# An antibody Fv at a helix and its neighbouring loops

An aspartate sits in a loop just ahead of a helix on Glyoxalase domain-containing protein 5, where it can accept a hydrogen bond and form a salt bridge at once. Around it lies the site approached by this ranked series of antibody Fv variants. All structures and binding outcomes here come from prediction, and none has been measured.

Target sequence: MIKRLDHLVLTVRDVQATCAFYTRYLQMELITFKGDRKALKFGQQKINLHQYGNEFEPKAHHPTPGSGDLCFITSEPIKLIQTRLESKGIRLEEGPVQRTGANGPILSIYFRDPDGNLLELSNEL

Starting Fv: VH: QITLKESGPTLVKPTQTLTLTCTVSGFSLTNVFINWIRQPPGKALEWLGVILFEEFNYYNAAFMSRLTITKDNSKNQVVLTMNNMDPVDTATYYCARGGPYGGRGPLKYWGQGTLVTVSS VL: DIQMTQSPSSLSASVGDRVTITCKASQDIKRLLAWYQQKPGKAPKLLIYDASKRQTGVPDRFSGSGYGTDFTFTISSLQPEDIATYFCQQYKSNTLTFGQGTKLEIK

Folding the sequences together gives this model.
């Protein structure tokens, strides 16, 4: 029945800051749709963005900045990503560390976005 | 514990460049907006600008021609530079941030402020 | 820029009085408004955010209300330690703006 996650919505305190962060550090593609709505595309998925206090309807019952806890799989070696992020001033919260992914063990690093959402980047092992 | 502290106090002559450093502790600068606000004696607060990272900042249009805010994450420092100072720029200058991961406001954490005096 | 206009600019009241300060935004800011208290020689202290939410540690006598362009800050029973200047501030737009302040004195 369900084939894949098409998109999710993050409610954020500053849409432009989130766009800048995810394009700069995660190399996601910025998309504008329906006139002025912003999304961040990666692979065959996207993250739609809602501005806290001015969310589009329909919306989550409790749209809460910082409630996201997201894991992304990448084919780029995690140690190269770590070095690149640290050279740009990102401080890892944890990792590299082994975790359990949906399809087996993964090697992960963790850091935060401007709203405090937890971001995990992982290689499948 | 989260702290912010402005350098100074500073005496500056008219036309000179002001440089203020905000030193932070208890949090990472990487994903946090740092604001600069000033308050002339007996007057309202004026927001000067905010930085998230080097390529992402907003400035008050009234000051943007002479204002630069930069960030050095390795030193836990945010630096305000304001060119061509004038006696009307005499004020207490504050650095401030929102909650641990808050956006550009509301401003929960403030430095103690630093007096900048511009006079001959 | 979104302009914030406070009223009144100053007021005097007695201990125990209900005090009301208003703030009007030049544009719809939804609920994205804060109220600050500033005592002489000190940095502002956040009291109310998102128009009506009390910051942790702020006494119950402080409250806020409003949505859109018209906002109200209330001290339900004025105390001697509440002598201060009070500011509203919007954070809807990329550029933050403050009200001009209301100086509160006790008779």
């Amino acid at each position: 029945m369900i084939k894949r996650l098409d998109h999710l919505v993050l409610t954020v305190r500053d849409v432009q800051a989130t766009c800048a962060f995810y394009t700069r550090y995660l190399q996601m593609e910025l998309i504008t749709f329906k006139g002025d709505r912003k999304a961040l595309k990666f692979g065959q998925q996207k993250i739609n963005l809602h501005q806290y206090g001015n969310e589009f309807e329909p919306k989550a019952h409790h749209p809460t900045p910082g409630s996201g806890d997201l894991c992304f799989i990448t084919s780029e070696p995690i140690k190269l990503i770590q070095t690149r992020l640290e050279s740009k001033g990102i401080r890892l919260e944890e990792g590299p560390v082994q975790r359990t992914g949906a399809n087996g063990p993964i090697l992960s690093i963790y850091f935060r976005d401007p709203d405090g959402n937890l971001l995990e980047l992982s290689n499948e092992l | 514990q989260i702290t912010l502290k402005e350098s100074g106090p500073t005496l500056v002559k008219p036309t000179q460049t002001l440089t203020l450093t905000c030193t932070v502790s208890g949090f990472s600068l990487t994903n946090v907006f740092i604001n600069w606000i000033r308050q002339p004696p007996g007057k309202a607060l004026e927001w000067l600008g905010v930085i998230l990272f080097e390529e992402f900042n907003y400035y008050n249009a009234a000051f943007m021609s002479r204002l630069t805010i930069t960030k050095d994450n390795s030193k836990n420092q945010v630096v305000l530079t304001m060119n061509n100072m004038d006696p009307v720029d005499t004020a207490t200058y504050y650095c401030a941030r929102g909650g641990p991961y808050g956006g550009r406001g509301p401003l929960k954490y403030w430095g103690q402020g630093t007096l900048v005096t511009v006079s001959s | 820029d979104i302009q914030m206009t406070q009223s009144p600019s100053s007021l005097s009241a007695s201990v125990g009085d209900r005090v009301t300060i208003t703030c009007k935004a030049s544009q719809d800011i939804k609920r994205l408004l804060a109220w600050y208290q500033q005592k002489p020689g000190k940095a502002p202290k956040l009291l109310i955010y998102d128009a009506s939410k009390r910051q942790t540690g702020v006494p119950d006598r402080f409250s806020g209300s409003g949505y859109g362009t018209d906002f109200t800050f209330t001290i339900s029973s004025l105390q001697p330690e509440d002598i201060a200047t009070y500011f509203c501030q919007q954070y809807k737009s990329n550029t933050l703006t403050f009200g001009q302040g209301t100086k509160l004195e006790i008779k």

Numbering runs sequentially along each chain. Antibody residues are marked VH or VL, and unmarked residues belong to the target. Each candidate is made from the template, the best design up to that point.

In the starting complex, that aspartate, Asp14, pairs with VH Arg104 and accepts a hydrogen bond from VH Tyr58. CDR-H2 covers the helix bearing Ala17, Ala20, Phe21 and Arg24, while VL meets the loop at Tyr52 and Gly53.

## CDR-H3 and the VL loops

The first candidate, VH p.Tyr101Asn, is expected to reduce affinity. The template's tyrosine, in CDR-H3, lies against Arg112, Asp115 and Gly116, whereas the asparagine variant has no reliably modelled binding position. A short polar side chain may cover this patch too poorly.

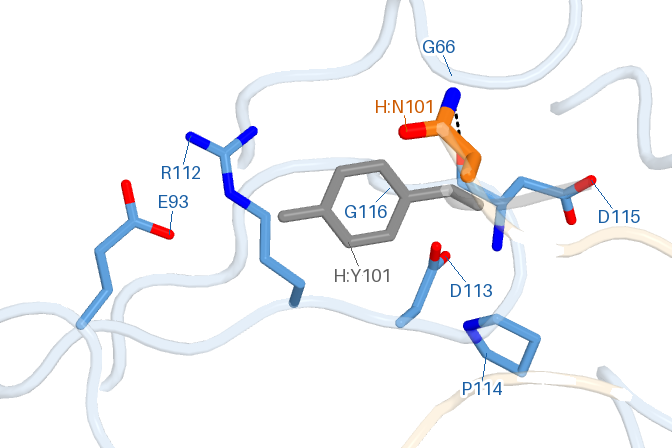
VH p.Tyr101Asn is shown near Arg112, Asp115 and Gly116, with the old side chain gray, the new one orange and target residues blue. In every panel, a dashed line is a polar contact in that particular model; the text follows the consensus of the predictions, so the two can differ.

When VH p.Arg104Lys is combined with VL p.Leu32Trp, computed binding goes down sharply. VH Arg104 supplies the salt bridge to Asp14, and VL Leu32, in CDR-L1, touches Tyr52 and Gly53. Lysine keeps the charge but lacks arginine's flat guanidinium group, while tryptophan needs more room than leucine. No dependable complex emerges, and either mutation could be responsible.

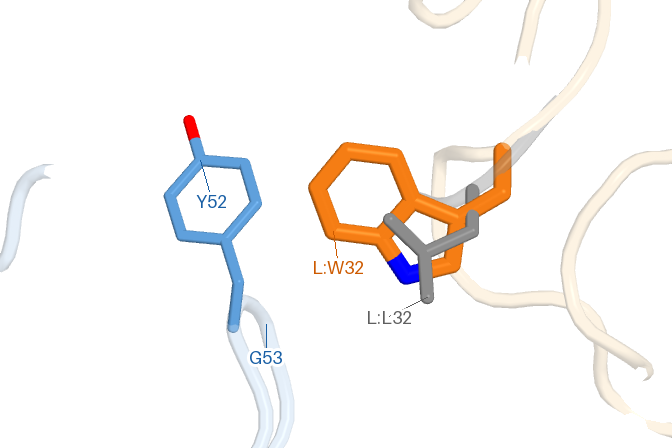
VL p.Leu32Trp appears beside Tyr52 and Gly53.

VL p.Lys92Tyr makes the Fv far less likely to bind, by the model. The CDR-L3 lysine only grazes Asn54, and the tyrosine variant cannot be placed with confidence. So faint a contact does not explain so large a loss.

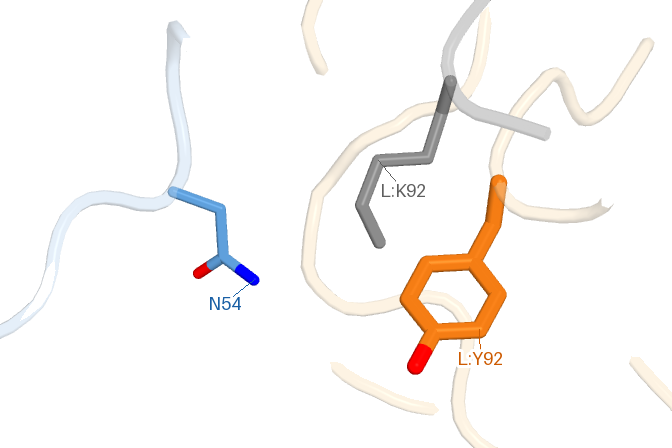
VL p.Lys92Tyr is drawn with Asn54.

In CDR-L2, VL p.Asp50Tyr is expected to reduce affinity greatly. The aspartate rests against Tyr52 and hydrogen-bonds to it. The variant's position is uncertain, but a bulky phenol probably cannot reproduce the geometry of the compact carboxylate.

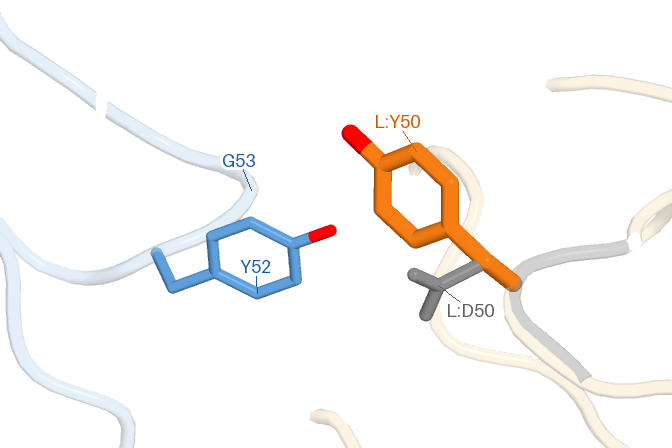
VL p.Asp50Tyr is overlaid on the template's pose, next to Tyr52 and Gly53.

## CDR-H2 against the helix

Computed binding falls steeply with VH p.Phe53Trp. The phenylalanine lies across Ala20, Phe21 and Arg24, and the model finds no convincing arrangement for its replacement. Both side chains are aromatic, which suggests that the size or shape of the ring matters on this helical face.

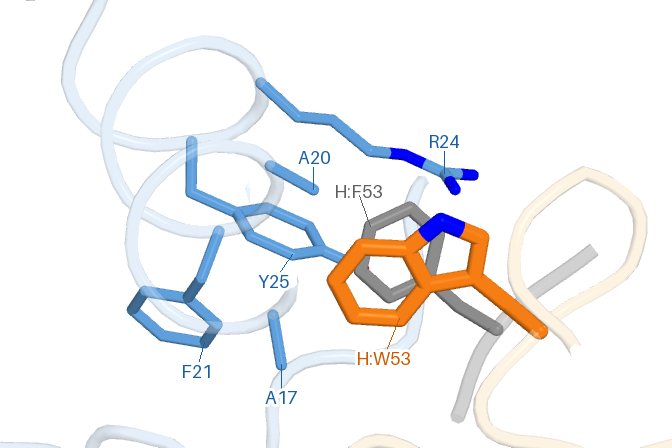
VH p.Phe53Trp faces Ala17, Ala20, Phe21, Arg24 and Tyr25.

The candidate carrying the adjacent VH p.Leu52Trp is also much less likely to bind, by the model. Leucine contacts Ala17 and Pro114, where the helix meets a loop. The variant yields no trustworthy complex, perhaps because an indole is hard to accommodate at this junction. The starting Fv remains the template.

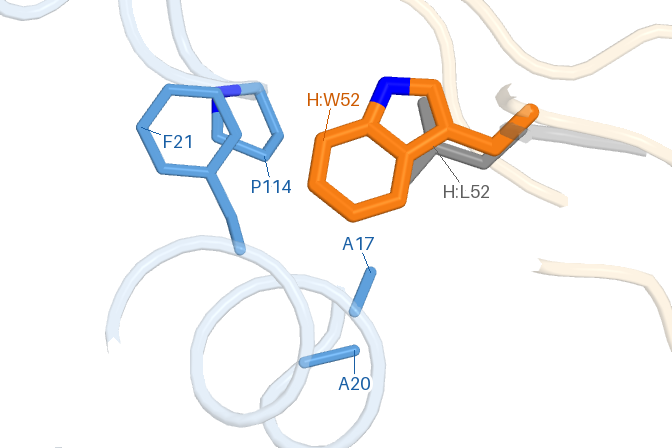
VH p.Leu52Trp is shown among Ala17, Ala20, Phe21 and Pro114.

## The CDR1 loops

VL p.Arg31Phe is expected to enhance affinity, and this candidate becomes the template. Arginine merely brushes Tyr52, Gly53 and Glu55, whereas phenylalanine settles against Tyr52 and Gly53. Next to it, VL Leu32 gives up its contact with Gly53. A tyrosine beside a glycine offers a ring and accessible backbone, which plausibly suit a flat aromatic group better than a flexible, charged chain.

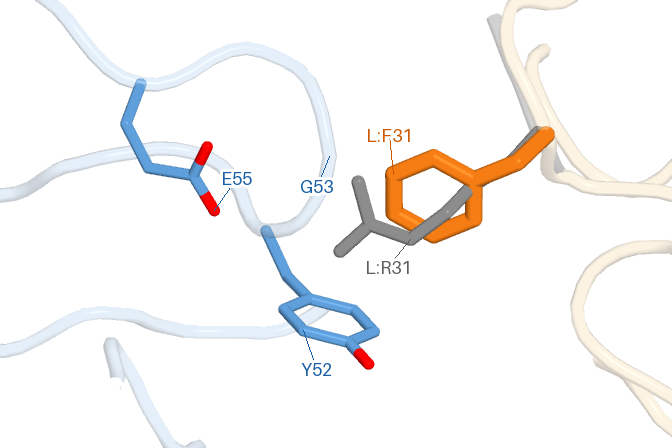
VL p.Arg31Phe appears with Tyr52, Gly53 and Glu55.

With VH p.Asn31Leu added, computed binding goes up again, and the mutation is carried forward. The asparagine touches Phe21 and hydrogen-bonds to the backbone of Arg112; leucine gives up that bond and lies against Phe21 and Asp113. Elsewhere, the backbone of VH Tyr101 gains a hydrogen bond to Arg13, and VH Thr30 leaves Ile90. Burying a nonpolar side chain beside Phe21 may be worth more than the lost bond, since an amide must shed water to sit there.

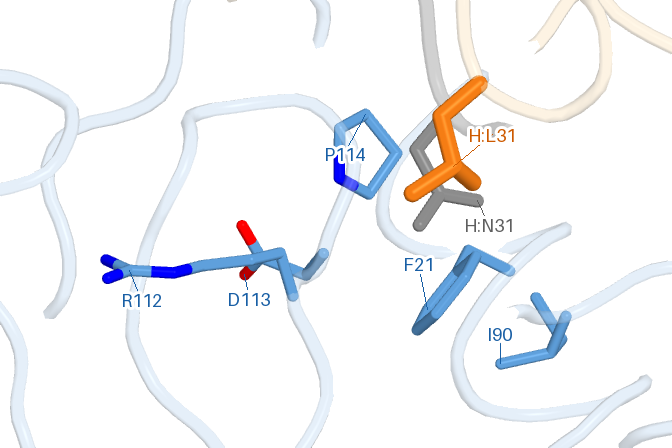
VH p.Asn31Leu is drawn with Phe21, Ile90, Arg112, Asp113 and Pro114.

## The helix and its flanking loops

VH p.Phe56Tyr is expected to reduce affinity severely. Phenylalanine covers Gln16, Ala17 and Ala20. Tyrosine keeps Gln16 and Ala17, loses Ala20 and hydrogen-bonds to Asp14, while VH Tyr58 loses both its hydrogen bond and its packing there. The added hydroxyl seems to displace an established partner of Asp14, and a salt bridge gained between VH Glu55 and Arg24 does not compensate.

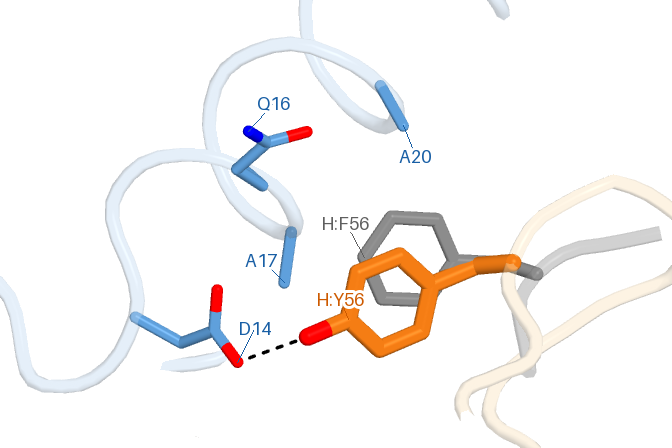
VH p.Phe56Tyr sits beside Asp14, Gln16, Ala17 and Ala20.

Pairing VH p.Thr30His with VH p.Leu52Trp sends computed binding far down. Histidine stays against Gly89 but lacks threonine's hydrogen bond to its backbone. VH Leu52 only skims Ala17 in this template, whereas tryptophan presses on Ala17, Phe21 and Pro114. Meanwhile VH Phe33 loses Asp14, and VH Tyr101 loses its bond to Arg13, so added local packing may come at the expense of the wider fit. The tryptophan's earlier result makes it a suspect, although the histidine's effect is not isolated.

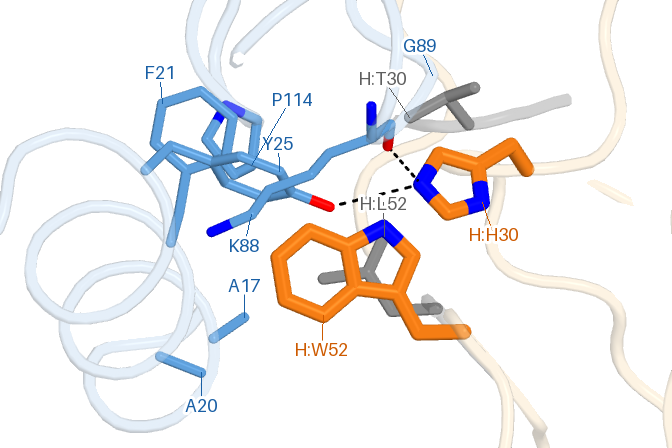
VH p.Leu52Trp and VH p.Thr30His are shown with target residues including Ala17, Phe21, Gly89 and Pro114.

## Around Arg13 and Arg24

By the model, VH p.Gly102Leu leaves the Fv much less likely to bind. The CDR-H3 glycine scarcely reaches Arg13, whereas leucine packs against it, and VH Thr30 regains Ile90. However, Tyr52 loses both its contact with VL Leu32 and its hydrogen bond to VL Asp50. A side chain here may reshape the loop or tilt the Fv, loosening the hold of VL.

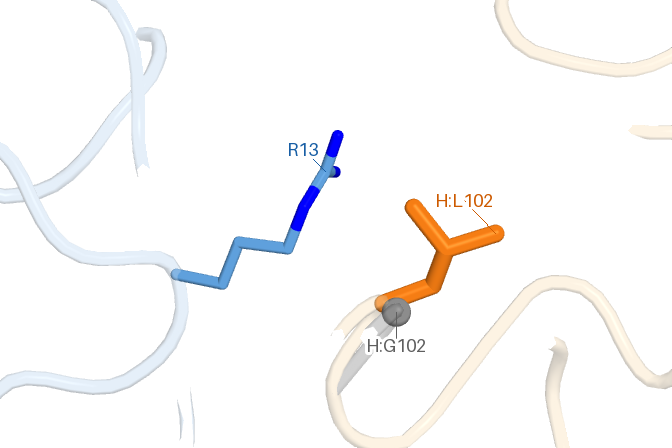
VH p.Gly102Leu appears next to Arg13.

VH p.Glu54Asp leaves computed binding about the same, and the template is retained. The CDR-H2 glutamate forms a salt bridge with Arg24, while the shorter aspartate makes no lasting target contact. VH Thr30 again picks up Ile90. The bridge may contribute little, as is common for ion pairs that compete with water.

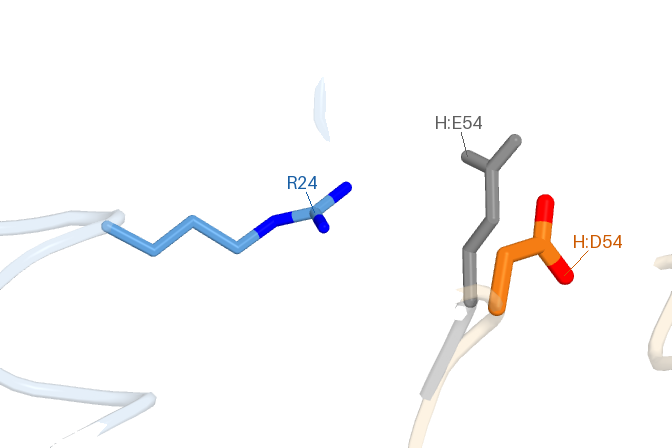
VH p.Glu54Asp is drawn with Arg24.

Together, VH p.Tyr101Leu and VH p.Gly105Ser are expected to enhance affinity greatly, and both enter the template. The tyrosine spans Arg112, Asp115 and Gly116 and bonds through its backbone to Arg13; leucine retains only Asp115. Serine rests on Arg13, where glycine has no persistent contact. In addition, VH Pro100 meets Arg13, VH Leu31 reaches Ile90, and VH Gly102 forms a backbone-to-backbone hydrogen bond with Pro114.

CDR-H3 appears to settle into a better fit, though neither mutation can take the credit alone. Set beside the asparagine result, this suggests that VH position 101 needs some hydrophobic bulk but not necessarily a ring.

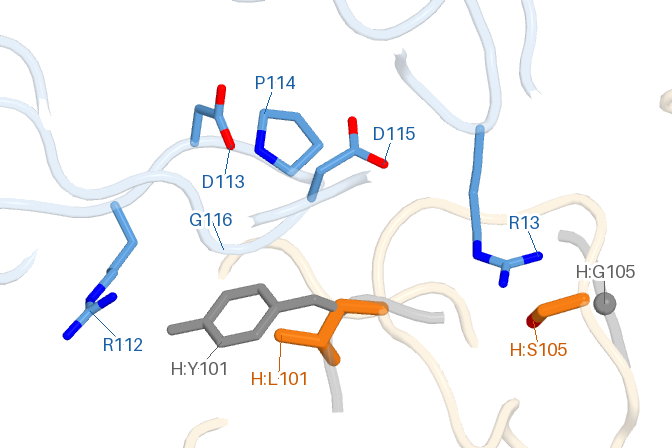
VH p.Tyr101Leu and VH p.Gly105Ser are shown with Arg13 and the stretch from Arg112 to Gly116.

## The VH rim

VH p.Thr30Asn is expected to leave affinity essentially unchanged and is not adopted. Threonine now has only a glancing contact with Gly89, and asparagine just brushes Gly89, Ile90 and Arg91. Neither small polar residue seems to bear much of the interaction.

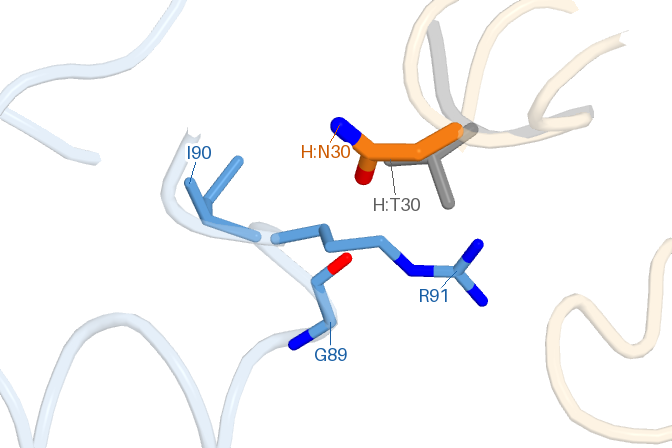
VH p.Thr30Asn lies near Gly89, Ile90 and Arg91.

With VH p.Glu55Asp, the Fv is about as likely to bind as before, by the model, so the template stands. Glutamate makes marginal contact with Arg24, and aspartate has no steady partner on the target. Shortening this side chain apparently sacrifices little.

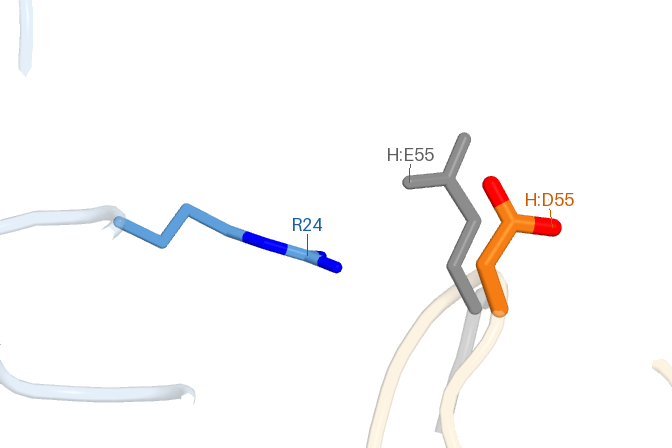
VH p.Glu55Asp appears alongside Arg24.

## The interface as a whole

The best design combines VL p.Arg31Phe with VH p.Asn31Leu, VH p.Tyr101Leu and VH p.Gly105Ser. Its computed binding is far above that of the starting Fv, and its interface is predicted with confidence.

Final Fv: VH: QITLKESGPTLVKPTQTLTLTCTVSGFSLTLVFINWIRQPPGKALEWLGVILFEEFNYYNAAFMSRLTITKDNSKNQVVLTMNNMDPVDTATYYCARGGPLGGRSPLKYWGQGTLVTVSS VL: DIQMTQSPSSLSASVGDRVTITCKASQDIKFLLAWYQQKPGKAPKLLIYDASKRQTGVPDRFSGSGYGTDFTFTISSLQPEDIATYFCQQYKSNTLTFGQGTKLEIK

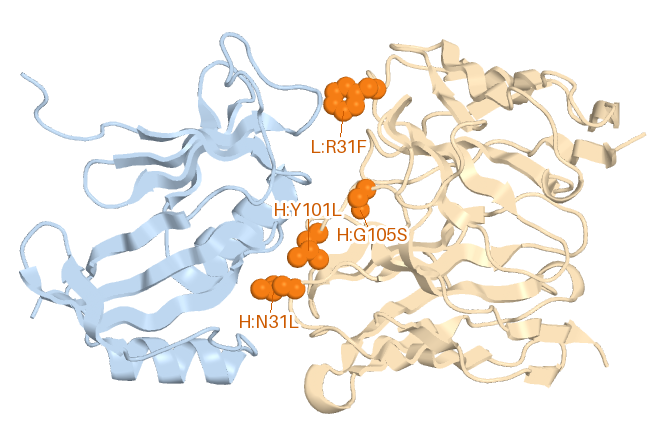
The whole final complex is shown with the target pale blue, the Fv pale orange and the side chains that differ from the start as orange spheres.

The predictions favor moderately sized hydrophobic side chains over the helix and its surroundings: VH Leu31 on Phe21 and Ile90, VH Phe33 on Ala17, VH Leu52 on Pro114, and VH Phe53 and VH Phe56 around Ala20. At Asp14 they favor keeping the charge pair with VH Arg104 and the hydrogen bond from VH Tyr58, which also joins VL Asn94 in bonding to Gln16. Tyr52 is best served by the ring of VL Phe31, the aliphatic VL Leu32 and the small acceptor VL Asp50. In CDR-H3, the preferred arrangement pairs VH Leu101 on Asp115 with VH Ser105 on Arg13 and keeps glycine at VH position 102.

Conservative changes at VH positions 30, 54 and 55 make little computed difference. The predictions argue against asparagine at VH 101, leucine at VH 102, tryptophan at VH 52 or 53, and tyrosine at VH 56, VL 50 or VL 92. Above all, they disfavor a new local contact that costs Asp14 or Tyr52 its existing partners.